Nanobody design against an IS3 family transposase

The target is a bacterial IS3 family transposase, possibly just one domain of it. The binder, a nanobody, is modelled against a largely hydrophobic site formed by the target's helices. All structures and binding outcomes here come from computation rather than measurement.

Target sequence: MINFTRKKTSRKKHSAAFKAQVAIEAIKEQETLSELSKRFGVHPQMISTWKREFLSRSPEIFSTKAPDEEDEKRE

Starting nanobody: QVQLQESGGGLVQAGGSLRLSCAASGNLSSIIARGWYRQAPGKEREFVAGIVFFLKHYADSVKGRFTISRDNAKNTVYLQMNSLKPEDTAVYYCAAYDYLRRLFYWGQGTQVTVSS

This is the structural model for those sequences.
């Protein structure tokens, strides 16, 4: 219900940028999942899930069509 | 803020080899992926090979013939191209993906021409 959507703010709808940041830090393996959980305020299981999702979908970084160079690489 | 410089292109006979290099400079702290694309005349730019952290990925058309590698001390990514075919003729562009800006930086391109 919309109540679930209200809880979205408690979930915060972890933005794509935030999820990527957390996954990248987890991939570096410079901190444990527990340490990352405390630093980012995210449950360790969710961090582990985001790390796996990022790695499994990493080819999509290259599969996203290259920016249309004809359209101004914004130079 | 990130500059990429390709080198190593040229003319080579079919069956031959070339090694492309892509030196990166600037602020690389948010670059998580480096790779190669190519564009043949009249065609769309297409992915060739790339590295995300430690994971290597290849387009099906080049698997087994091309090898991507990295020298972190030189901030340089290489594309070793073996068993070249006329179909590999293209301008090859190196790319770097910035995850904070969500965009690619591109080199100027280097021509690879494979003659039969």
């Amino acid at each position: 219900m919309i109540n679930f959507t209200r809880k979205k703010t408690s979930r915060k709808k972890h933005s794509a940028a935030f999820k990527a940041q957390v996954a990248i830090e987890a991939i570096k393996e410079q901190e444990t999942l527990s340490e990352l959980s405390k630093r980012f305020g995210v449950h360790p299981q969710m961090i582990s899930t985001w790390k796996r999702e990022f790695l499994s979908r990493s080819p999509e970084i290259f599969s996203t069509k290259a920016p249309d160079e004809e359209d101004e690489k914004r130079e | 803020q990130v500059q990429l410089q390709e080198s190593g292109g040229g003319l080579v006979q079919a069956g031959g080899s070339l090694r492309l290099s892509c030196a990166a400079s600037g602020n690389l702290s948010s670059i998580i992926a480096r790779g190669w694309y190519r564009q043949a005349p009249g065609k769309e730019r297409e992915f060739v090979a790339g590295i995300v952290f430690f994971l290597k990925h290849y387009a099906d058309s080049v698997k087994g013939r091309f090898t991507i590698s990295r020298d972190n001390a030189k901030n340089t990514v290489y594309l070793q191209m073996n068993s070249l075919k006329p179909e590999d003729t293209a301008v090859y562009y190196c790319a770097a993906y910035d995850y904070l800006r969500r965009l690619f930086y591109w080199g100027q391109g280097t021509q690879v021409t494979v003659s039969s």

Residues are numbered sequentially along each chain, not by an antibody scheme, and belong to the binder unless marked as the target's. The binding loops are CDR1, CDR2 and CDR3. Each mutant is built on and compared with the parent sequence, the best design so far.

1. Mutant I32Q/F53I/L55P/L103I alters all three loops. I32 in CDR1 rests on target I24 and F54. In CDR2, F53 covers target I24, I27 and F54, and L55 meets target L55. L103 in CDR3 has no lasting contact. Per the model, these swaps probably lower affinity greatly. No reliable pose emerges, perhaps because a polar glutamine and a smaller isoleucine cover the hydrophobic patch poorly.

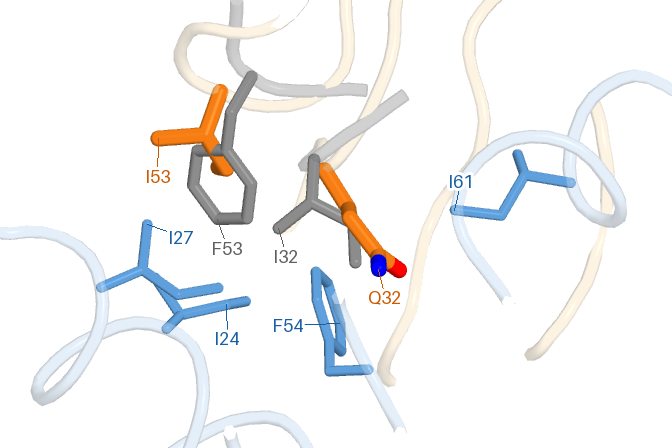
I32Q and F53I near target I24, I27, F54 and I61, with old side chains gray, new ones orange and target residues blue, as in all close-ups. In every panel, a dashed line is a polar contact in that particular model; the text goes by what most predictions agree on, which may be fewer bonds.

2. In G50E/I51D/L55M/R102K, CDR2 residues G50 and I51 graze target F62, L55 lies against target L55, and R102 in CDR3 brushes target A16 and A17. The mutant is predicted to be strongly affinity-lowering. Its placement is uncertain. Two acids beside a phenylalanine may be costly, since charged groups resist leaving water.

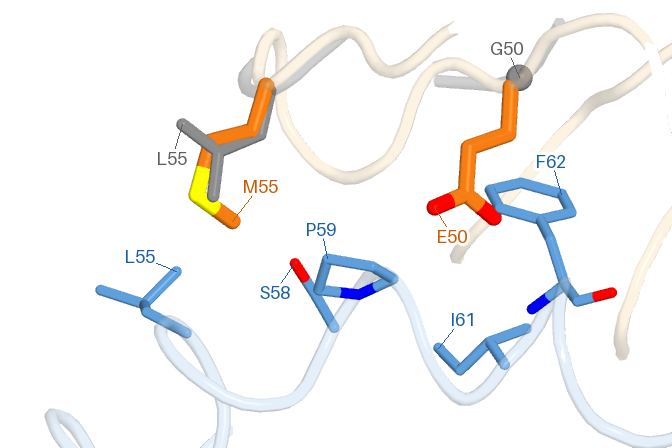
G50E and L55M, overlaid on the parent's pose, with target L55, S58, P59, I61 and F62.

3. R34V/F53R changes a CDR1 arginine that skims target F62 and the ring covering target I24, I27 and F54. My guess, from the prediction, is that the pair weakens binding. The model settles on no pose, plausibly because R53 brings charge to a nonpolar surface.

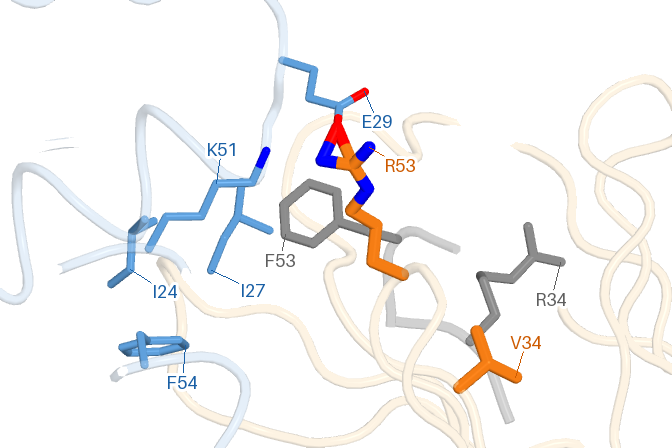
F53R and R34V with target I24, I27, E29, K51 and F54.

4. V52F/F54Y lies in CDR2, where V52 touches target S58, I61 and F62, and binder F54 touches target L55. Predicted engagement of the target intensifies, and this mutant becomes the parent sequence. F52 reaches target I27, F54, L55, S58 and I61, while Y54 has no steady contact. The ring's wider hydrophobic coverage is the likelier cause, though neither swap is tested alone.

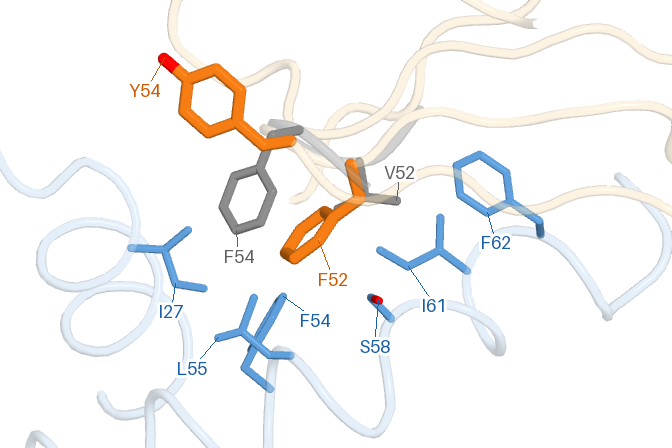
V52F and F54Y with target I27, F54, L55, S58, I61 and F62.

5. Consider G50S/I51L, at two residues that only graze target F62. In the model it worsens binding sharply, leaving no dependable pose. Such light contacts do not explain the loss, although the loop may need glycine's small size or flexibility.

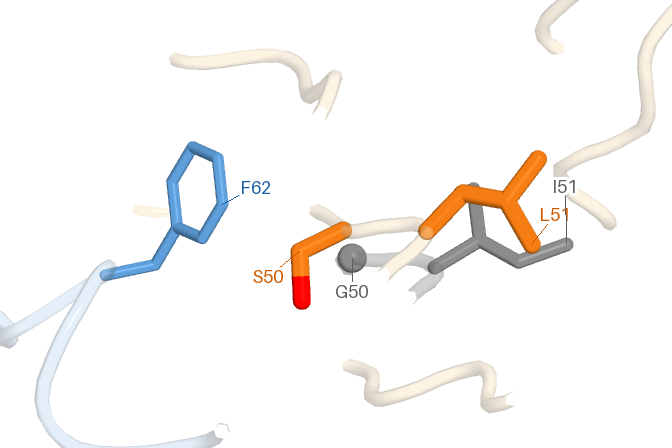
G50S and I51L beside target F62.

6. I51R/F53Y/Y99M/L103V comes next. I51 skims target F62, F53 now sits on target I24, I27 and K28, Y99 in CDR3 covers target A20 and I24, and L103 makes no regular contact. With these swaps, the binder is predicted to bind less tightly. R51, Y53 and V103 match their predecessors' contacts, but M99 misses target A20 and I32 loses target F54. Thinner hydrophobic packing may be responsible.

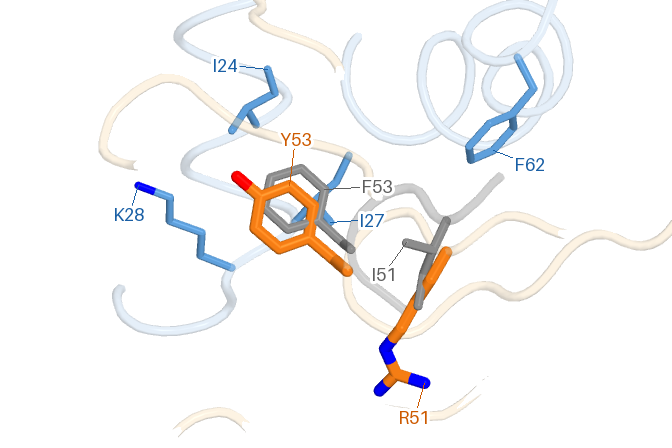
F53Y and I51R with target I24, I27, K28 and F62.

7. G50A/I51Y returns to the pair at the edge of target F62. Per the model, it probably lowers affinity. A50 packs against target F62 and Y51 still only brushes it, while F52 loses target I27. The added bulk may nudge the loop, trading one contact for another.

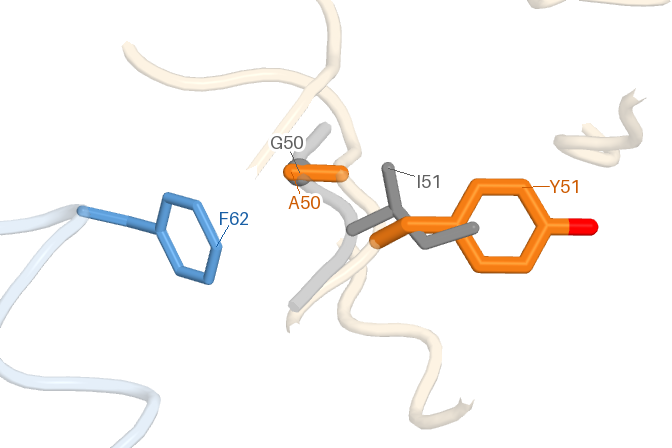
G50A and I51Y beside target F62.

8. In I51M/F52P/Y99W/F104M, I51 grazes target F62, and F52 spans target I27, F54, L55, S58 and I61. In CDR3, Y99 covers target A20 and I24, and F104 meets target I61. The mutant is predicted to be affinity-enhancing and becomes the parent sequence. The pose shifts: P52 sits on target S58, P59 and F62, W99 adds target Q21, F53 gains target F54 and L55, and I32 gains target I61. M51 and M104 make only glancing contact, and H57 loses target F62. Compact proline may let F53 settle in while tryptophan covers more helix, but the credit belongs to the set.

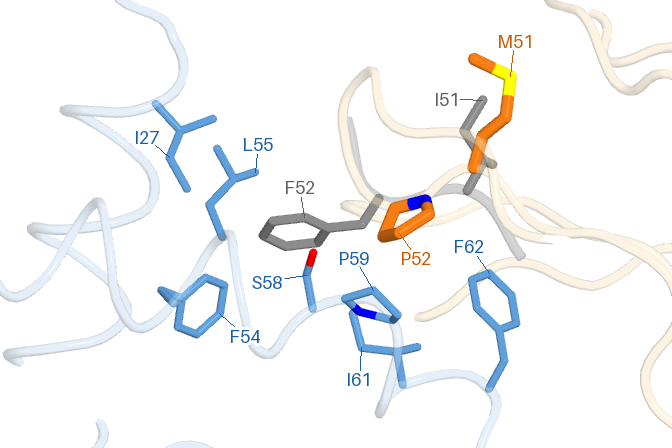
F52P and I51M with target I27, F54, L55, S58, P59, I61 and F62.

9. L55T/W99M replaces the leucine against target L55 and the tryptophan over target A20, Q21 and I24. My reading of the prediction is that binding weakens greatly. No trustworthy pose remains. Both swaps shrink hydrophobic surface, and flexible methionine probably substitutes poorly for a broad, flat ring.

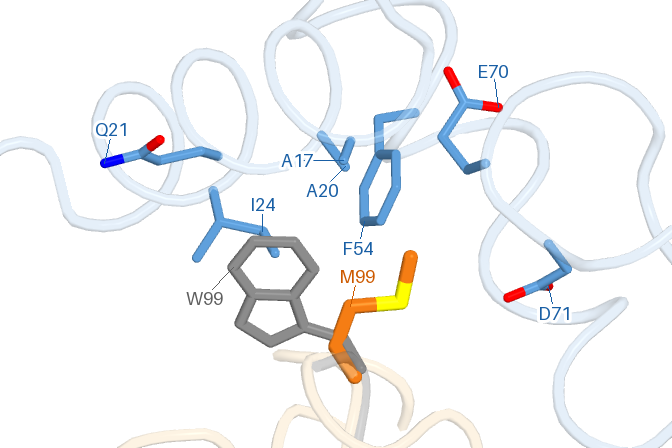
W99M, overlaid on the parent's pose, with target A17, A20, Q21, I24 and F54.

10. R34F/Y54L/H57I/Y97I involves R34, which skims target F62; Y54 and H57 in CDR2, on target L55 and P59 respectively; and Y97 in CDR3, on target I61. Predicted engagement wanes steeply, and the binder cannot be placed with confidence. All the new residues are hydrophobic, which suggests that shape matters as well as oiliness.

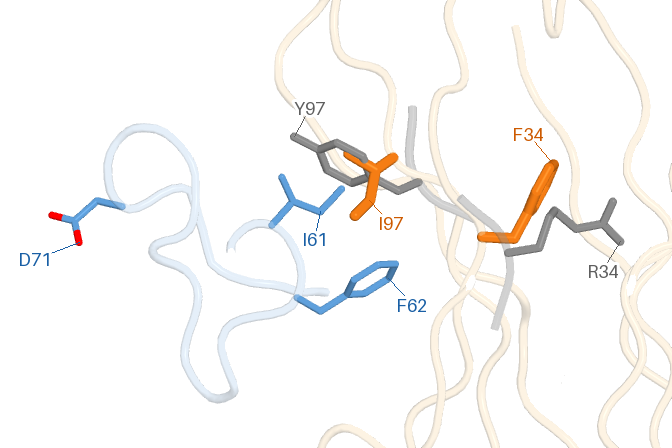
Y97I and R34F with target I61, F62 and D71.

11. Consider F53W/L55R, where F53 now spans target I24, I27, F54, L55 and S58, and binder L55 meets target L55. The pair is expected to worsen binding severely and yields no credible pose. Tryptophan may overfill the space, or arginine may sit badly against leucine.

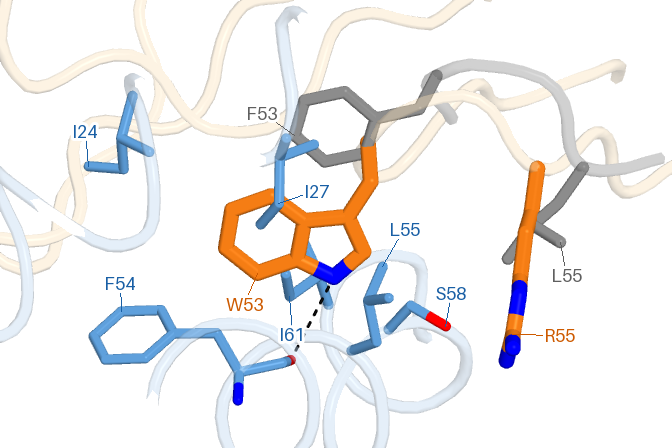
F53W and L55R with target I24, I27, F54, L55, S58 and I61.

12. F53D/R102T changes that same central ring and an arginine that now brushes target E70. With these swaps, the modelled binder appears to bind far less tightly. It has no settled position, most likely because a short, charged aspartate cannot replace a ring among target I24, I27, F54 and L55.

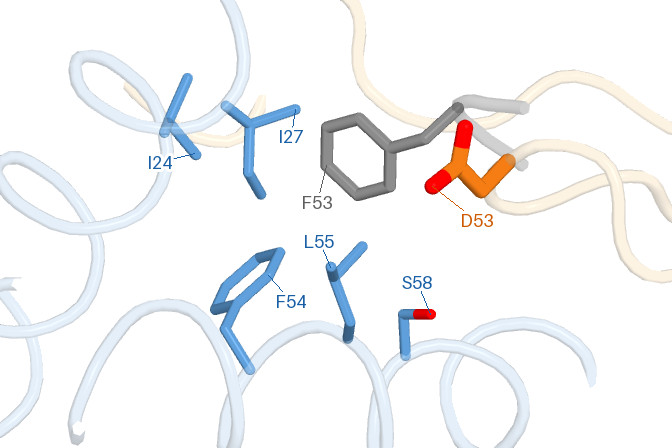
F53D with target I24, I27, F54, L55 and S58.

13. In I32Y/Y97R, I32 lies against target I24, F54 and I61, and Y97 also touches target I61. Per the model, the pair probably lowers affinity greatly. No convincing pose is found. Tyrosine may crowd the space isoleucine fills, while arginine brings charge to a nonpolar partner.

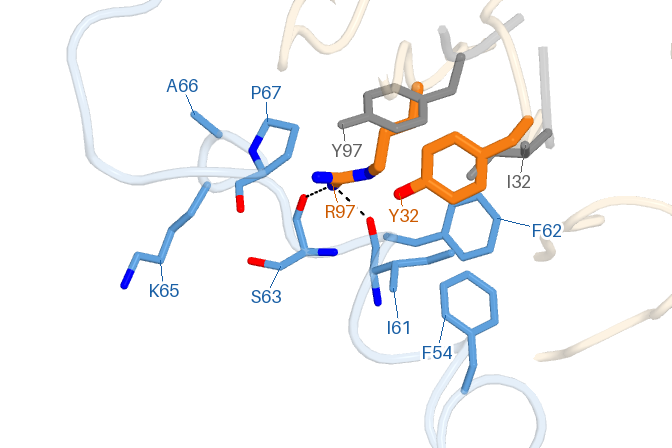
I32Y and Y97R with target F54, I61, F62 and nearby residues.

14. H57P/L103V replaces the histidine on target P59 and a leucine with no consistent contact. The mutant is predicted to be affinity-enhancing and becomes the parent sequence. P57 keeps target P59, binder L55 now reaches it too, and V103 still has no steady partner. Proline restricts the backbone and may steady CDR2, though an indirect effect of V103 is possible.

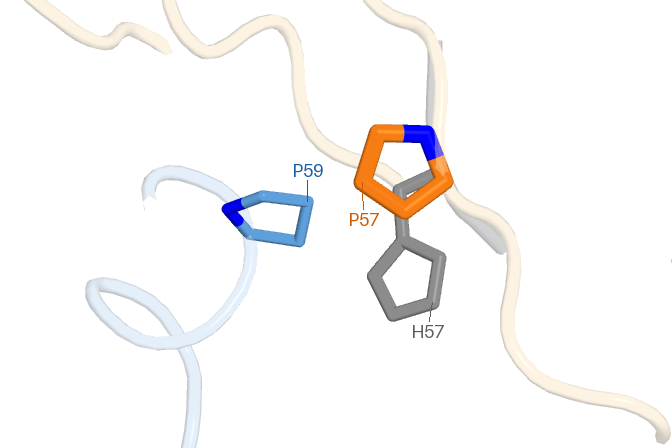
H57P beside target P59.

15. M51I/P52V/W99Y/M104F restores four starting residues. M51 grazes target F62, M104 grazes target I61 and F62, P52 sits on target S58, P59 and F62, and W99 covers target A20, Q21 and I24. Going by the model, my guess is that binding weakens. I51 and Y99 keep the same partners, F104 packs against target I61 and P67, and P57 gains target F62. However, V52 misses target P59 and binder L55 loses target L55, so the fit of CDR2 may outweigh those gains.

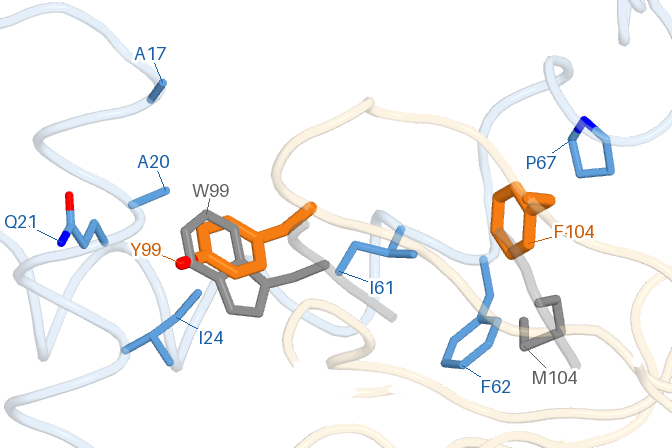
W99Y and M104F with target A20, Q21, I24, I61, F62 and P67.

16. In G35F/P52L/F53I/Y97L, G35 in CDR1 skims target F62, P52 meets target S58, P59 and F62, F53 fills the patch around target I24 and F54, and Y97 touches target I61. Predicted engagement falls off sharply, with no reliable pose. Removing two contacting rings while adding bulk at a glycine probably spoils the fit.

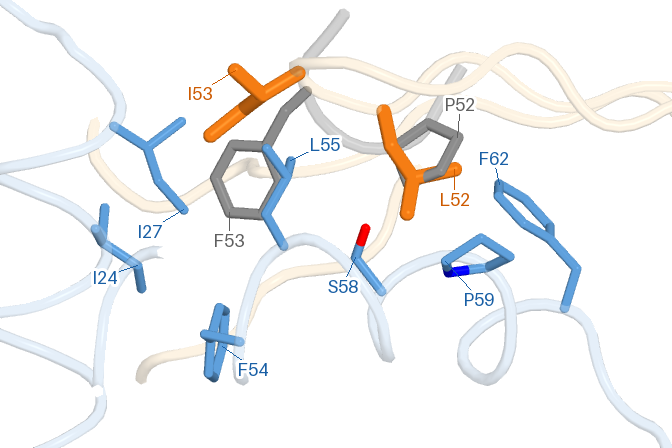
F53I and P52L, overlaid on the parent's pose, with target I24, I27, F54, L55, S58, P59 and F62.

17. Consider M51W/W99L, which changes a light contact with target F62 and the ring over target A20, Q21 and I24. It is computed to worsen binding greatly, and the pose becomes uncertain. Leucine may cover too little helix, or W51 may distort CDR2.

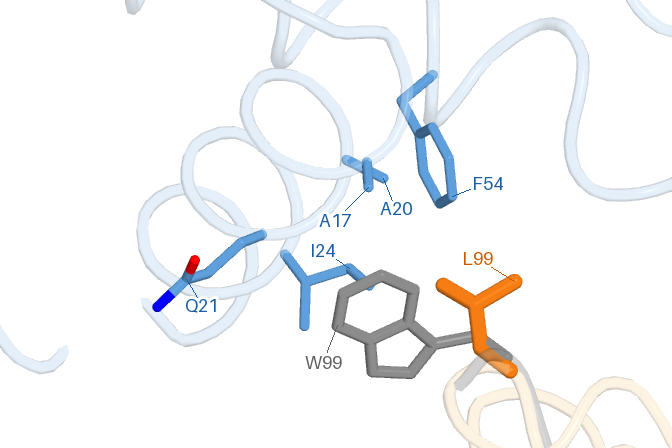
W99L, overlaid on the parent's pose, with target A17, A20, Q21, I24 and F54.

18. A33Y/P57I replaces a CDR1 alanine tucked against target I61 and F62 and the proline on target P59. With this pair, the binder is predicted to bind much less tightly. No firm placement results. Tyrosine may not fit where a methyl group sits, and isoleucine gives up proline's rigidity.

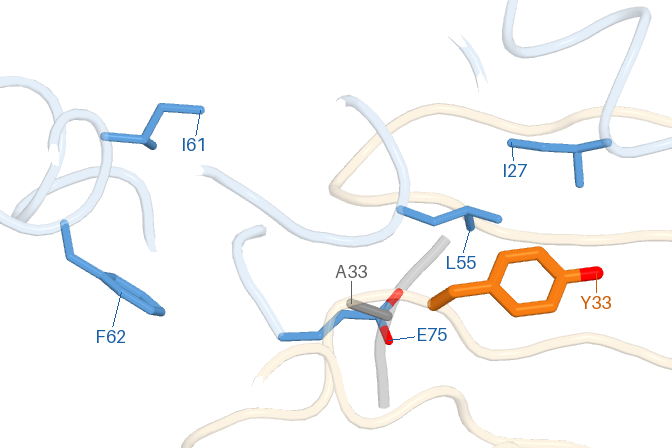
A33Y with target I27, L55, I61, F62 and E75.

19. F53I/Y54R removes neighbouring rings, F53 from target I24, I27, F54, L55 and S58, and Y54 from target L55. Per the model, it probably lowers affinity greatly. The complex has no dependable pose, consistent with lost aromatic packing and a new charge beside a leucine.

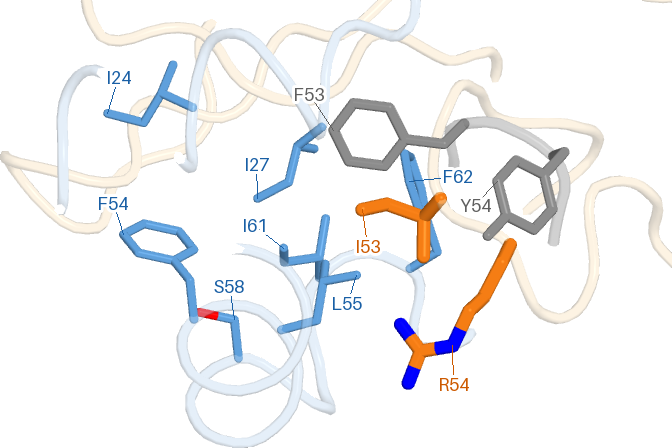
F53I and Y54R with target I24, I27, F54, L55, S58, I61 and F62.

The best design is mutant 14, which carries I51M/V52P/F54Y/H57P/Y99W/L103V/F104M relative to the start. Its predicted binding is far better than the starting nanobody's, and its modelled interface is moderately confident.

Final nanobody: QVQLQESGGGLVQAGGSLRLSCAASGNLSSIIARGWYRQAPGKEREFVAGMPFYLKPYADSVKGRFTISRDNAKNTVYLQMNSLKPEDTAVYYCAAYDWLRRVMYWGQGTQVTVSS

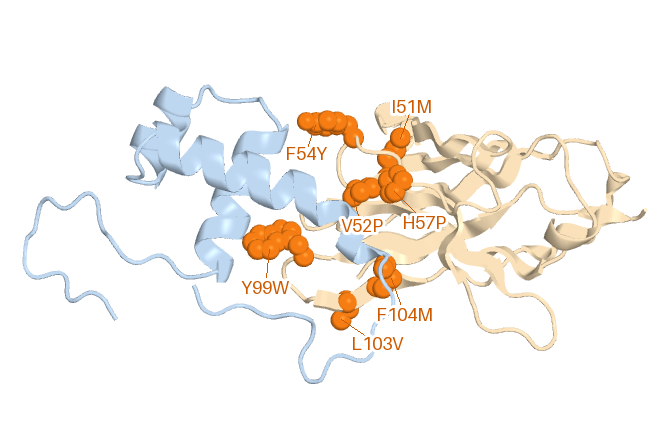
The final complex, with the target pale blue, the binder pale orange and side chains that differ from the start as orange spheres.

The predictions favor closely fitted hydrophobic packing on this target. At the center, they favor phenylalanine at 53 over target I24, I27, F54, L55 and S58, with isoleucine at 32 against target I24, F54 and I61. Target I61 and F62 suit a small alanine at 33, flanked by Y97 on the former and framework residues Y37 and F47 on the latter. Around target L55 and P59, the favored CDR2 has prolines at 52 and 57, an aromatic ring at 54 and leucine at 55. A broad ring at 99, tryptophan in the best design, covers target A20, Q21 and I24.

The predictions argue against charge on these nonpolar contacts, added bulk at 32, 33, 35 or 50, replacing F53 or L55, and giving up the rings at 54, 97 and 99. Because every mutant combines swaps, these preferences are inferences from the series as a whole.